# Nanobody design against a cyanobacterial response regulator

The target is a response regulator transcription factor from an unclassified member of the Cyanobacteriota, possibly a single domain of it.

Target sequence: MTKLLIVEDEPLWQTALSSLIDTRPDLQVVGVVDNAAEAMGLVESQGPDIMLLDWKIKGPVDGLELANTLTEGVHAQYAPWQVIMITGSPREQLGDIPYGFVPKPAIAQRLLQAIDEALLQGGAPQS

Starting nanobody (VHH): QVQLQESGGGLVQAGGSLRLSCVASGRTFGDLAMVWFRQAPGKERKFVAAISDGETLYAESVKGRFTISRDNAKNTVHLQMNSLKPEDTAVYYCHSAYVLGTDNYWGKGTQVTVSS

This is the structural model for those sequences.
Amino acid sequence: MTKLLIVEDEPLWQTALSSLIDTRPDLQVVGVVDNAAEAMGLVESQGPDIMLLDWKIKGPVDGLELANTLTEGVHAQYAPWQVIMITGSPREQLGDIPYGFVPKPAIAQRLLQAIDEALLQGGAPQS
Amino acid sequence: QVQLQESGGGLVQAGGSLRLSCVASGRTFGDLAMVWFRQAPGKERKFVAAISDGETLYAESVKGRFTISRDNAKNTVHLQMNSLKPEDTAVYYCHSAYVLGTDNYWGKGTQVTVSS
Repeated sequence: MTKLLIVEDEPLWQTALSSLIDTRPDLQVVGVVDNAAEAMGLVESQGPDIMLLDWKIKGPVDGLELANTLTEGVHAQYAPWQVIMITGSPREQLGDIPYGFVPKPAIAQRLLQAIDEALLQGGAPQS
Repeated sequence: QVQLQESGGGLVQAGGSLRLSCVASGRTFGDLAMVWFRQAPGKERKFVAAISDGETLYAESVKGRFTISRDNAKNTVHLQMNSLKPEDTAVYYCHSAYVLGTDNYWGKGTQVTVSS
């Protein structure tokens, strides 16, 4: 069972992401949250393997800041194996990032493939 | 407990139209978000369209041809399918992921067959 955490503040996207994952018996959503603080709590308590993470979320910490905090520094030992950014913004606006990326208009077409690619690249946090 | 029932499938010629309905029944439908999927023989289920609070999302293969809509008073979601192609042939399922909970519900499906 691959555990996924969804960090997204809009109900349409929360629903679309959860429903796509529910078509796969090997994938499990362990939480859907709309802010960085709750996301960090679930990372520690549920140990998700993959985080699906919107750039814009509620609260003072945006999704890119959350991903960077979790995958660098002292929190890396609890980090998800992979982060996949899900955003409506153009890819070039994110700059160079070490995370997966799916534009929101393409989630129906590309989300499950991006998850499969993350699984093939390794089940452990990337050094 | 929620039950989902699809209807409106059938046989249609290429270029034709069908309107699918999904009726949700059960207690307490607050923030019901609805998704249509389809499954061609031997293939996995594929996303078609989603609706939540009037916002919509479509798979690229159906944009401009399919329209999802919702009648909250009747707890019903519709999928208007126009300009149908043989590759639209599939069993169409409706799905509800309750945003406030972990419950996921699938309908039993309705067959759509598009002949050339």

The site centres on the target helix running from P11 to T23, flanked by residues V29–D34 and K104–Q109. Numbering is sequential along each chain and follows no antibody scheme. All complexes are modelled and all outcomes are predictions, not measurements. Substitutions are in the binder, and each variant is built on and compared with the incumbent, the best design so far.

Variant 1. L57Y with A97S renders the binder far less potent in the prediction. In the starting design, CDR2 residue L57 rests against target L12, W13 and I107, while A97 in CDR3 grazes the helix. The variant has no reliable pose, so neither substitution can be singled out.

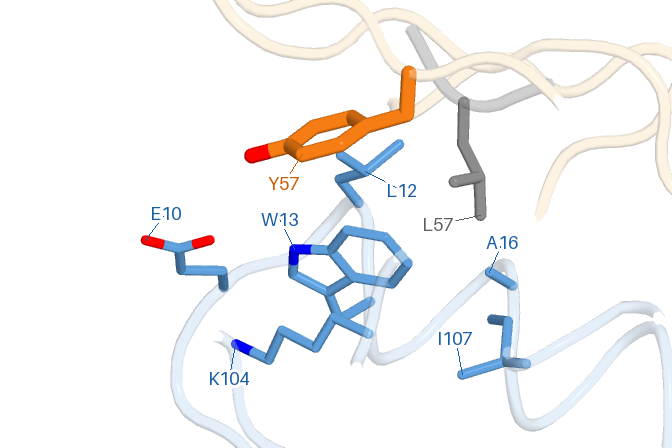
L57Y beside target L12, W13 and I107, with the old side chain gray, the new one orange and target residues blue. The close-ups each come from a single predicted structure, whose polar contacts are dashed; the text counts only contacts that most of the models share.

Variant 2. The predicted affinity with H95K and A97T trails the incumbent's by a wide margin. H95 in CDR3 hydrogen-bonds to target S19 and D22, and no dependable pose remains. A flexible lysine may not reproduce the ring's bonding geometry, though threonine could also contribute.

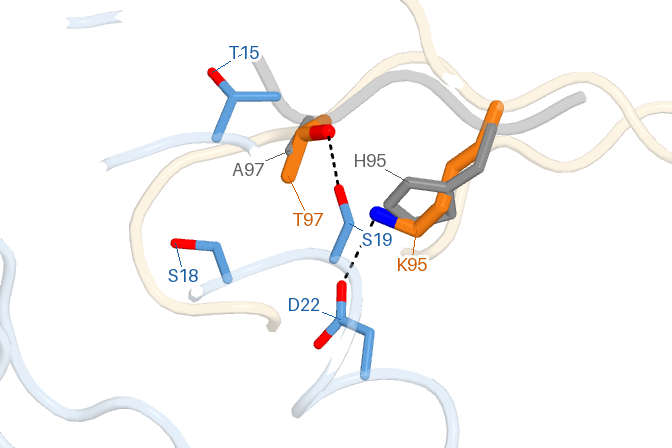
H95K and A97T with target T15, S18, S19 and D22.

Variant 3. For I51L with L57V, the computed verdict is a severely impaired binder. I51 in CDR2 only brushes target L12. The shorter valine may not reach the hydrophobic patch that L57 covers, but the model settles on no pose to confirm this.

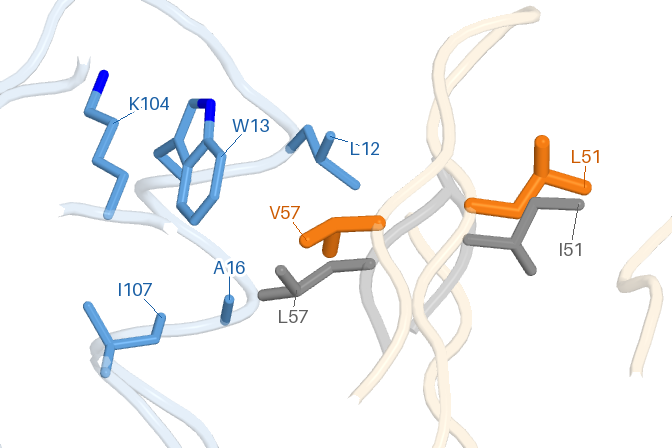
L57V and I51L near target L12, W13 and I107.

Variant 4. S52P with L57V falls in the heavily compromised class of predicted affinity. S52 in CDR2 lies against target P11 and L12, where proline could distort the loop. The pose is again unresolved, and the shared valine is a suspect.

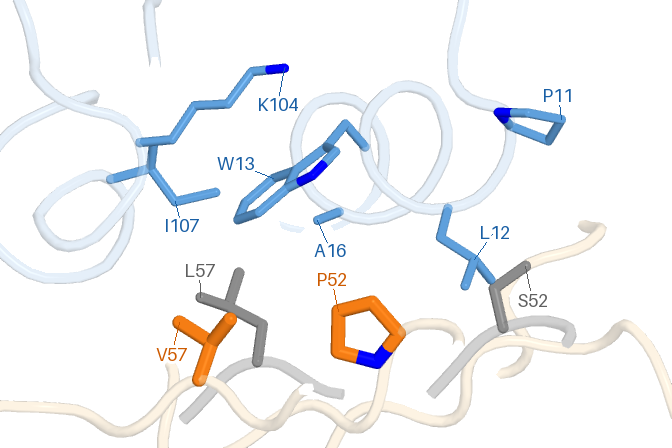
L57V and S52P near target P11, L12 and W13.

Variant 5. G54R with L57Y is predicted to be strongly affinity-enhancing. Y57 keeps the leucine's contacts with target L12, W13 and I107, adds P105 and A108, and hydrogen-bonds to the backbone of P105, I107 and A108. Tyrosine plausibly suits this spot because its ring covers nonpolar surface while its hydroxyl reaches the main chain. Binder F47 also gains target A16, and binder N104 bonds to target D22. Position 54 in CDR2 makes no lasting contact before or after, so its role is unclear. The pair is carried forward.

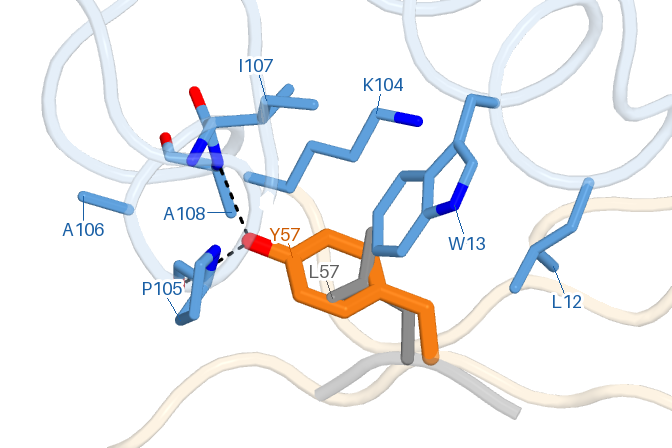
L57Y with target L12, W13 and K104–A108.

Variant 6. With T56P and Y57N, the modelled interaction is badly undermined. T56 in CDR2 hardly meets target L12, whereas Y57 makes extensive contacts that a small amide is unlikely to replace. No credible pose emerges.

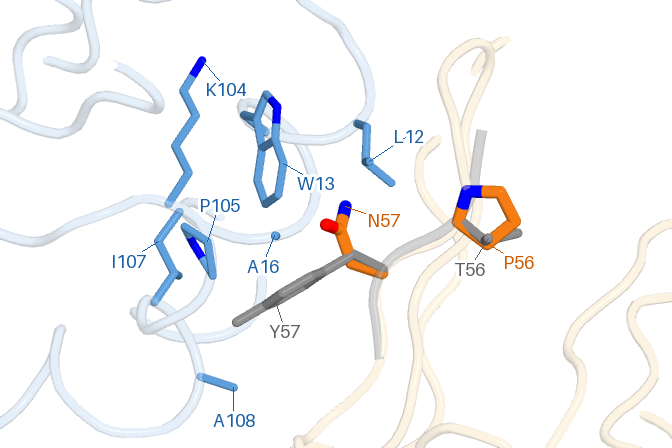
Y57N and T56P laid onto the earlier design's pose, near target L12, W13 and I107.

Variant 7. Y57N with V99L renders the binder much less potent by prediction. V99 in CDR3 touches target V32, and leucine is a conservative replacement. The pose is lost, with removal of the tyrosine the likelier cause.

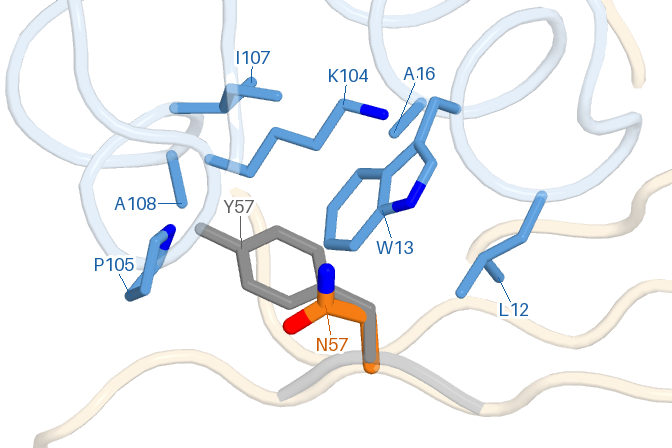
Y57N laid onto the earlier design's pose, near target W13, P105 and I107.

Variant 8. The computed affinity with I51V and Y57N falls far short of the incumbent's. Position 51 has only marginal contact with target L12. Another unresolved pose with N57, under a different partner substitution, adds to the suspicion of asparagine.

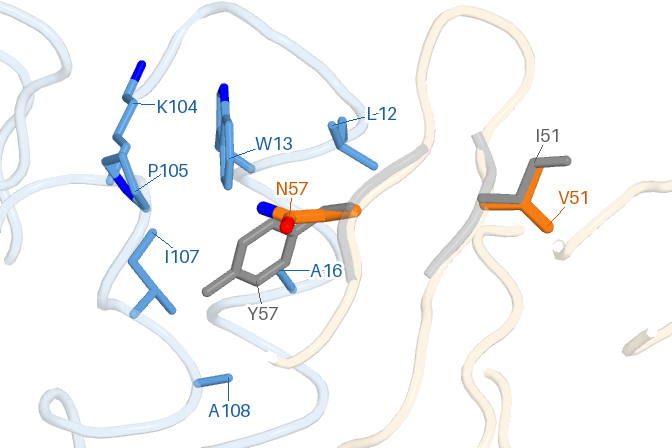
Y57N and I51V laid onto the earlier design's pose, near target L12, W13 and I107.

Variant 9. For Y57W with A59L, the predicted verdict is a greatly impaired binder. Tryptophan is bulkier than tyrosine and lacks its hydroxyl, while leucine enlarges a CDR2 residue that just reaches target A108. Either could crowd the site, and no firm pose is found.

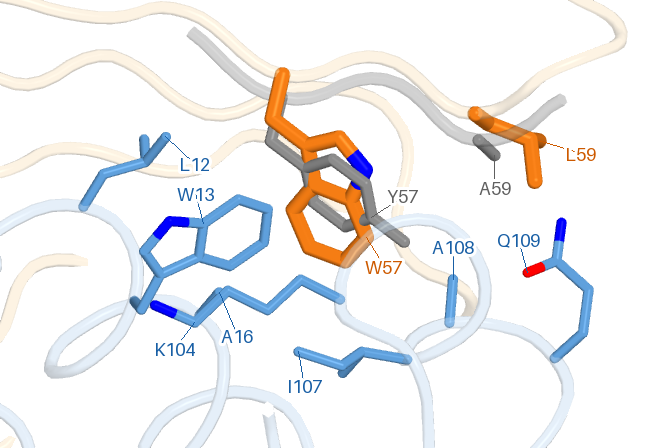
Y57W and A59L near target W13, I107, A108 and Q109.

Variant 10. A97S places the binder in the improved class of predicted affinity. A97 leans on target S18, whereas S97 hydrogen-bonds to T15, so a small hydroxyl appears to suit this polar part of the helix. Binder L100 loses contact with target G31. A97S is carried forward. This design differs from variant 1 only by G54R, so the arginine matters to the prediction in a way its contacts do not explain.

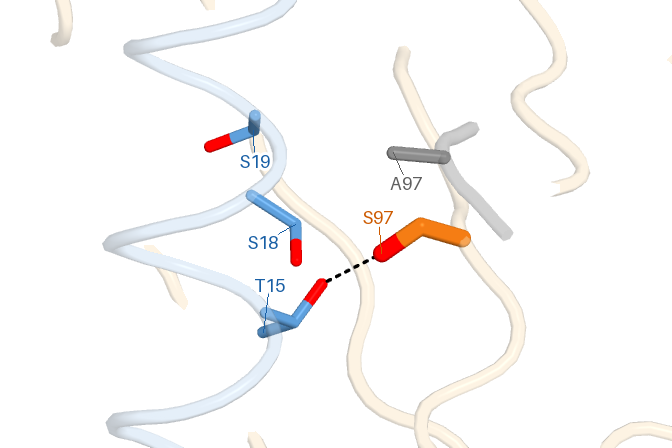
A97S with target T15, S18 and S19.

Variant 11. T56A with N104K is classed as roughly affinity-neutral in the model. Position 56 still only skims target L12. In CDR3, K104 keeps the asparagine's contact with target D22 and adds a salt bridge, but framework W106 loses its hydrogen bond to that aspartate. One interaction may simply offset the other, and the incumbent stays.

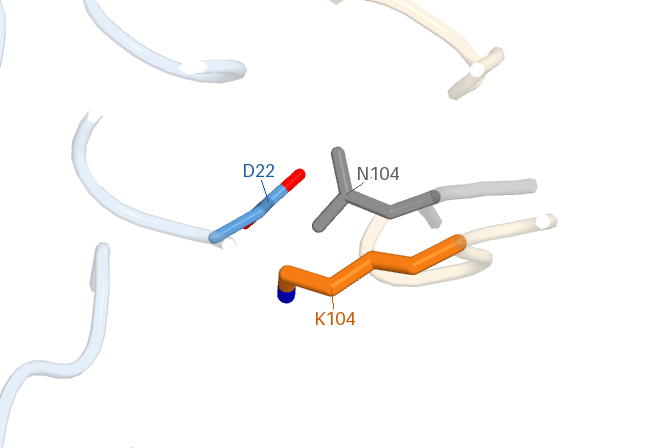
N104K with target D22.

Variant 12. S52Y with Y57S is expected to undermine the interaction severely. It puts a large ring where serine sits against target P11 and L12, and removes the ring beside W13. S57 has a hydroxyl but probably lacks the reach to use it. The model cannot place the binder with confidence.

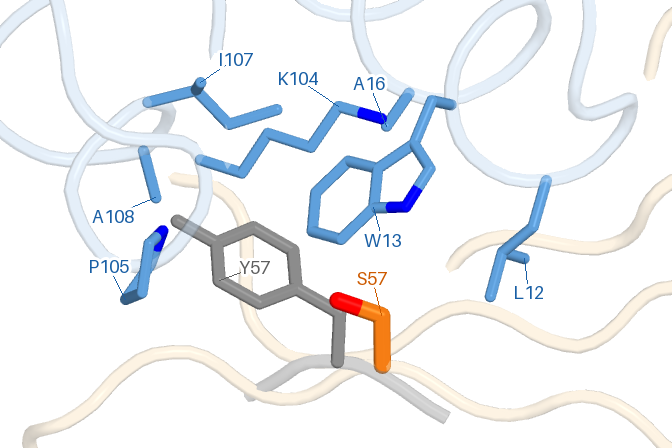
Y57S near target L12, W13, P105 and I107.

Variant 13. Y57W with T102F renders the modelled binder far less potent. T102 in CDR3 has no persistent target contact to lose. The pose dissolves, as in variant 9, suggesting that an aromatic ring at 57 is not sufficient.

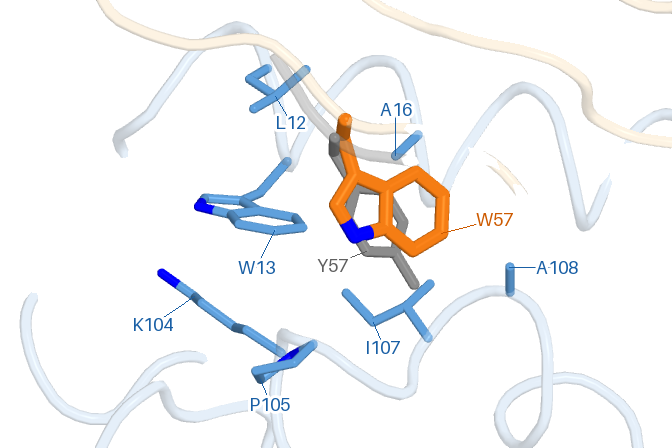
Y57W near target L12, W13, P105 and I107.

Variant 14. The affinity predicted for Y57N alone lies far below the incumbent's, and no reliable pose survives. This isolates the substitution. Giving up the tyrosine's packing and backbone bonds is probably enough to account for variants 6 to 8 too.

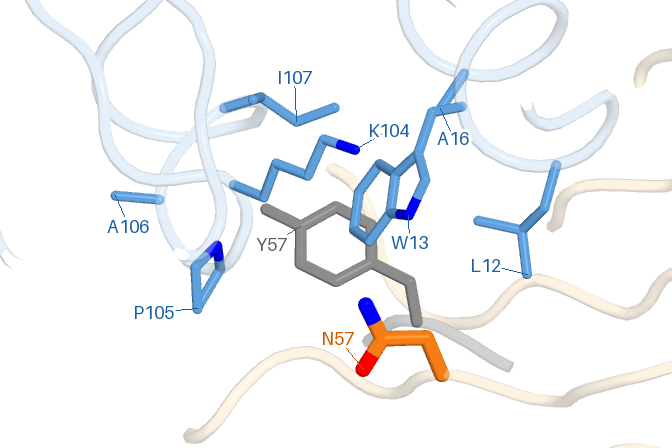
Y57N near target L12, W13 and K104–I107.

Variant 15. For A33G with I51V, the computed verdict is an improved binder. Position 33 in CDR1 eases off target T15, and position 51 still grazes L12. The gains lie elsewhere: binder L100 in CDR3 now packs against target Q14, V32 and V33, and binder E55 no longer sits near the like-charged target E10. The smaller side chains may let the loops settle differently, though their effects cannot be separated. Both are carried forward.

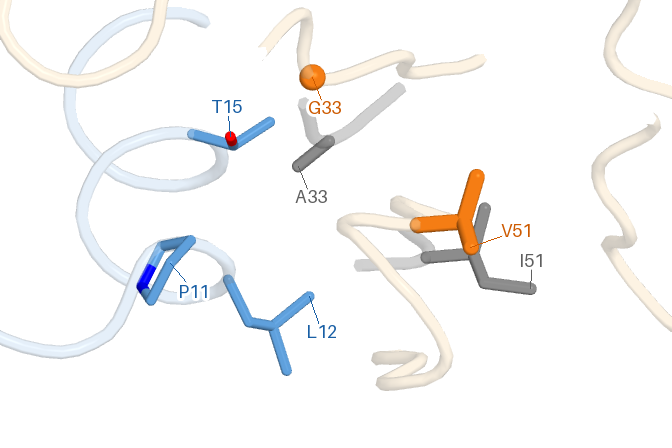
A33G and I51V with target P11, L12 and T15.

Variant 16. S97T with V99T leaves predicted affinity essentially unaltered. T97 presses on target T15, where S97 by now only brushes S18, and binder H95 gains a hydrogen bond to S19. Against that, position 99 trades packing on target P11 for faint contact with Q14 and V32, L100 loses V33, and E55 again approaches E10. These changes seem to cancel, and the incumbent stays.

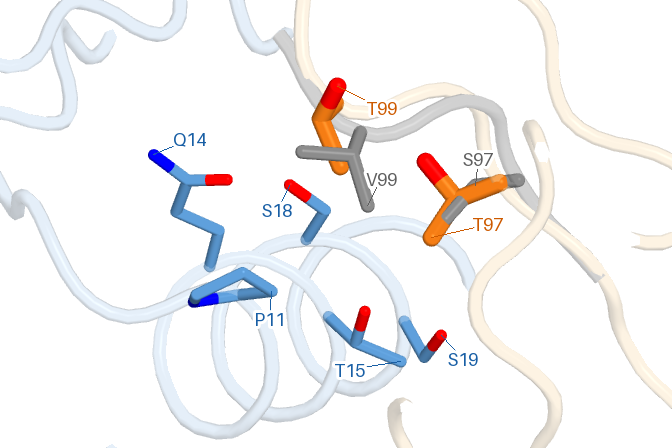
V99T and S97T with target P11, Q14, T15 and S18.

Variant 17. G33T with L100H is predicted to be affinity-reducing. T33 restores packing on target T15, but H100 keeps none of the leucine's hold on Q14, V32 and V33. The more polar ring probably suits these valines poorly, although added bulk at 33 may share the blame.

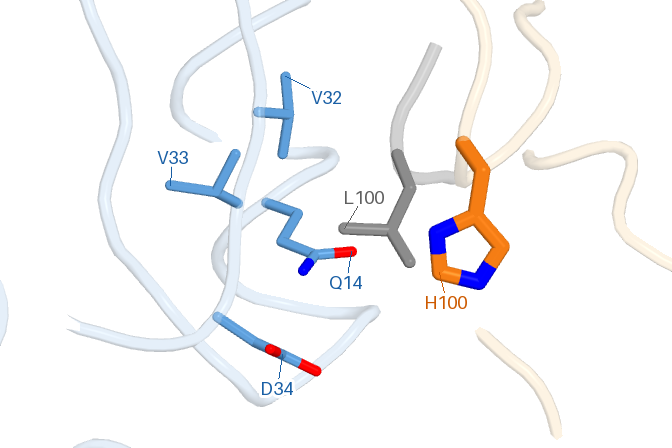
L100H with target Q14, V32, V33 and D34.

Variant 18. With V99Q and N104D, the computed interaction is sharply undermined. Glutamine replaces a nonpolar contact with target P11, and aspartate puts a negative charge beside target D22. Repulsion is a plausible cause, but the variant has no trustworthy pose and the two changes are not separated.

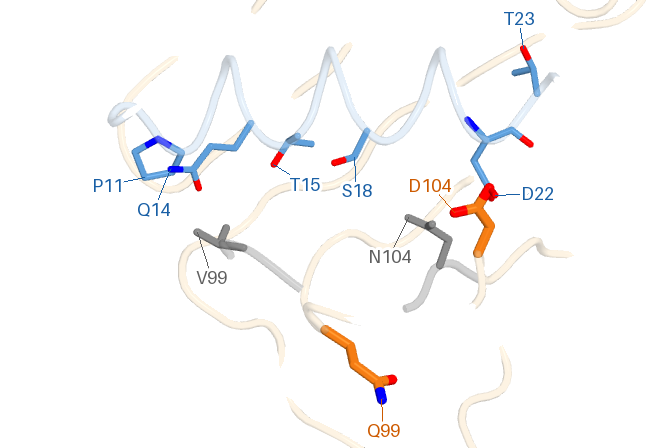
N104D and V99Q laid onto the earlier design's pose, near target P11, Q14 and D22.

The best design overall is variant 15, which carries A33G, I51V, G54R, L57Y and A97S. Its modelled interface is confident, and it is predicted to bind far better than the start.

Final sequence: QVQLQESGGGLVQAGGSLRLSCVASGRTFGDLGMVWFRQAPGKERKFVAAVSDRETYYAESVKGRFTISRDNAKNTVHLQMNSLKPEDTAVYYCHSSYVLGTDNYWGKGTQVTVSS

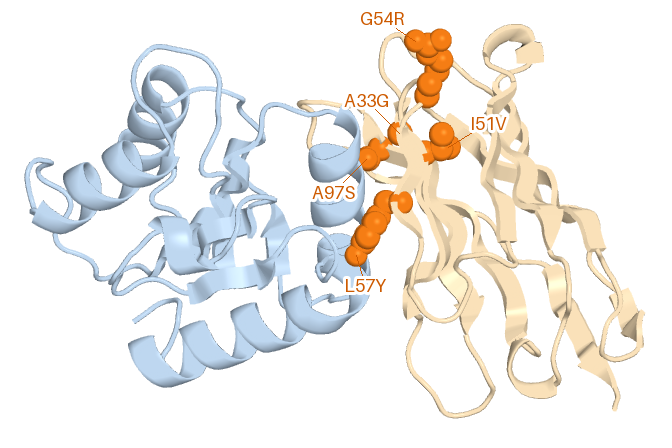
The final complex, with the target pale blue, the binder pale orange and side chains that differ from the start as orange spheres.

Against this target, the predictions favor tyrosine at binder position 57, covering target L12 and W13 and bonding to the backbone of P105, I107 and A108. It is best kept together with R54. Along the helix, binder V35, F37 and F47, never varied here, supply hydrophobic packing across target A16, S19, L20 and T23, while binder H95 and W106 hydrogen-bond to target D22. The favored designs have a small hydroxyl side chain at 97, a neutral or positive one at 104, and the compact pair G33 and V51. Aliphatic V99 and L100 cover target P11, Q14, V32 and V33.

The predictions argue most clearly against asparagine at 57. On evidence from paired substitutions only, they also disfavor valine, serine or tryptophan there, proline or a large ring at 52, lysine at 95, histidine at 100, and an acid at 104 facing target D22.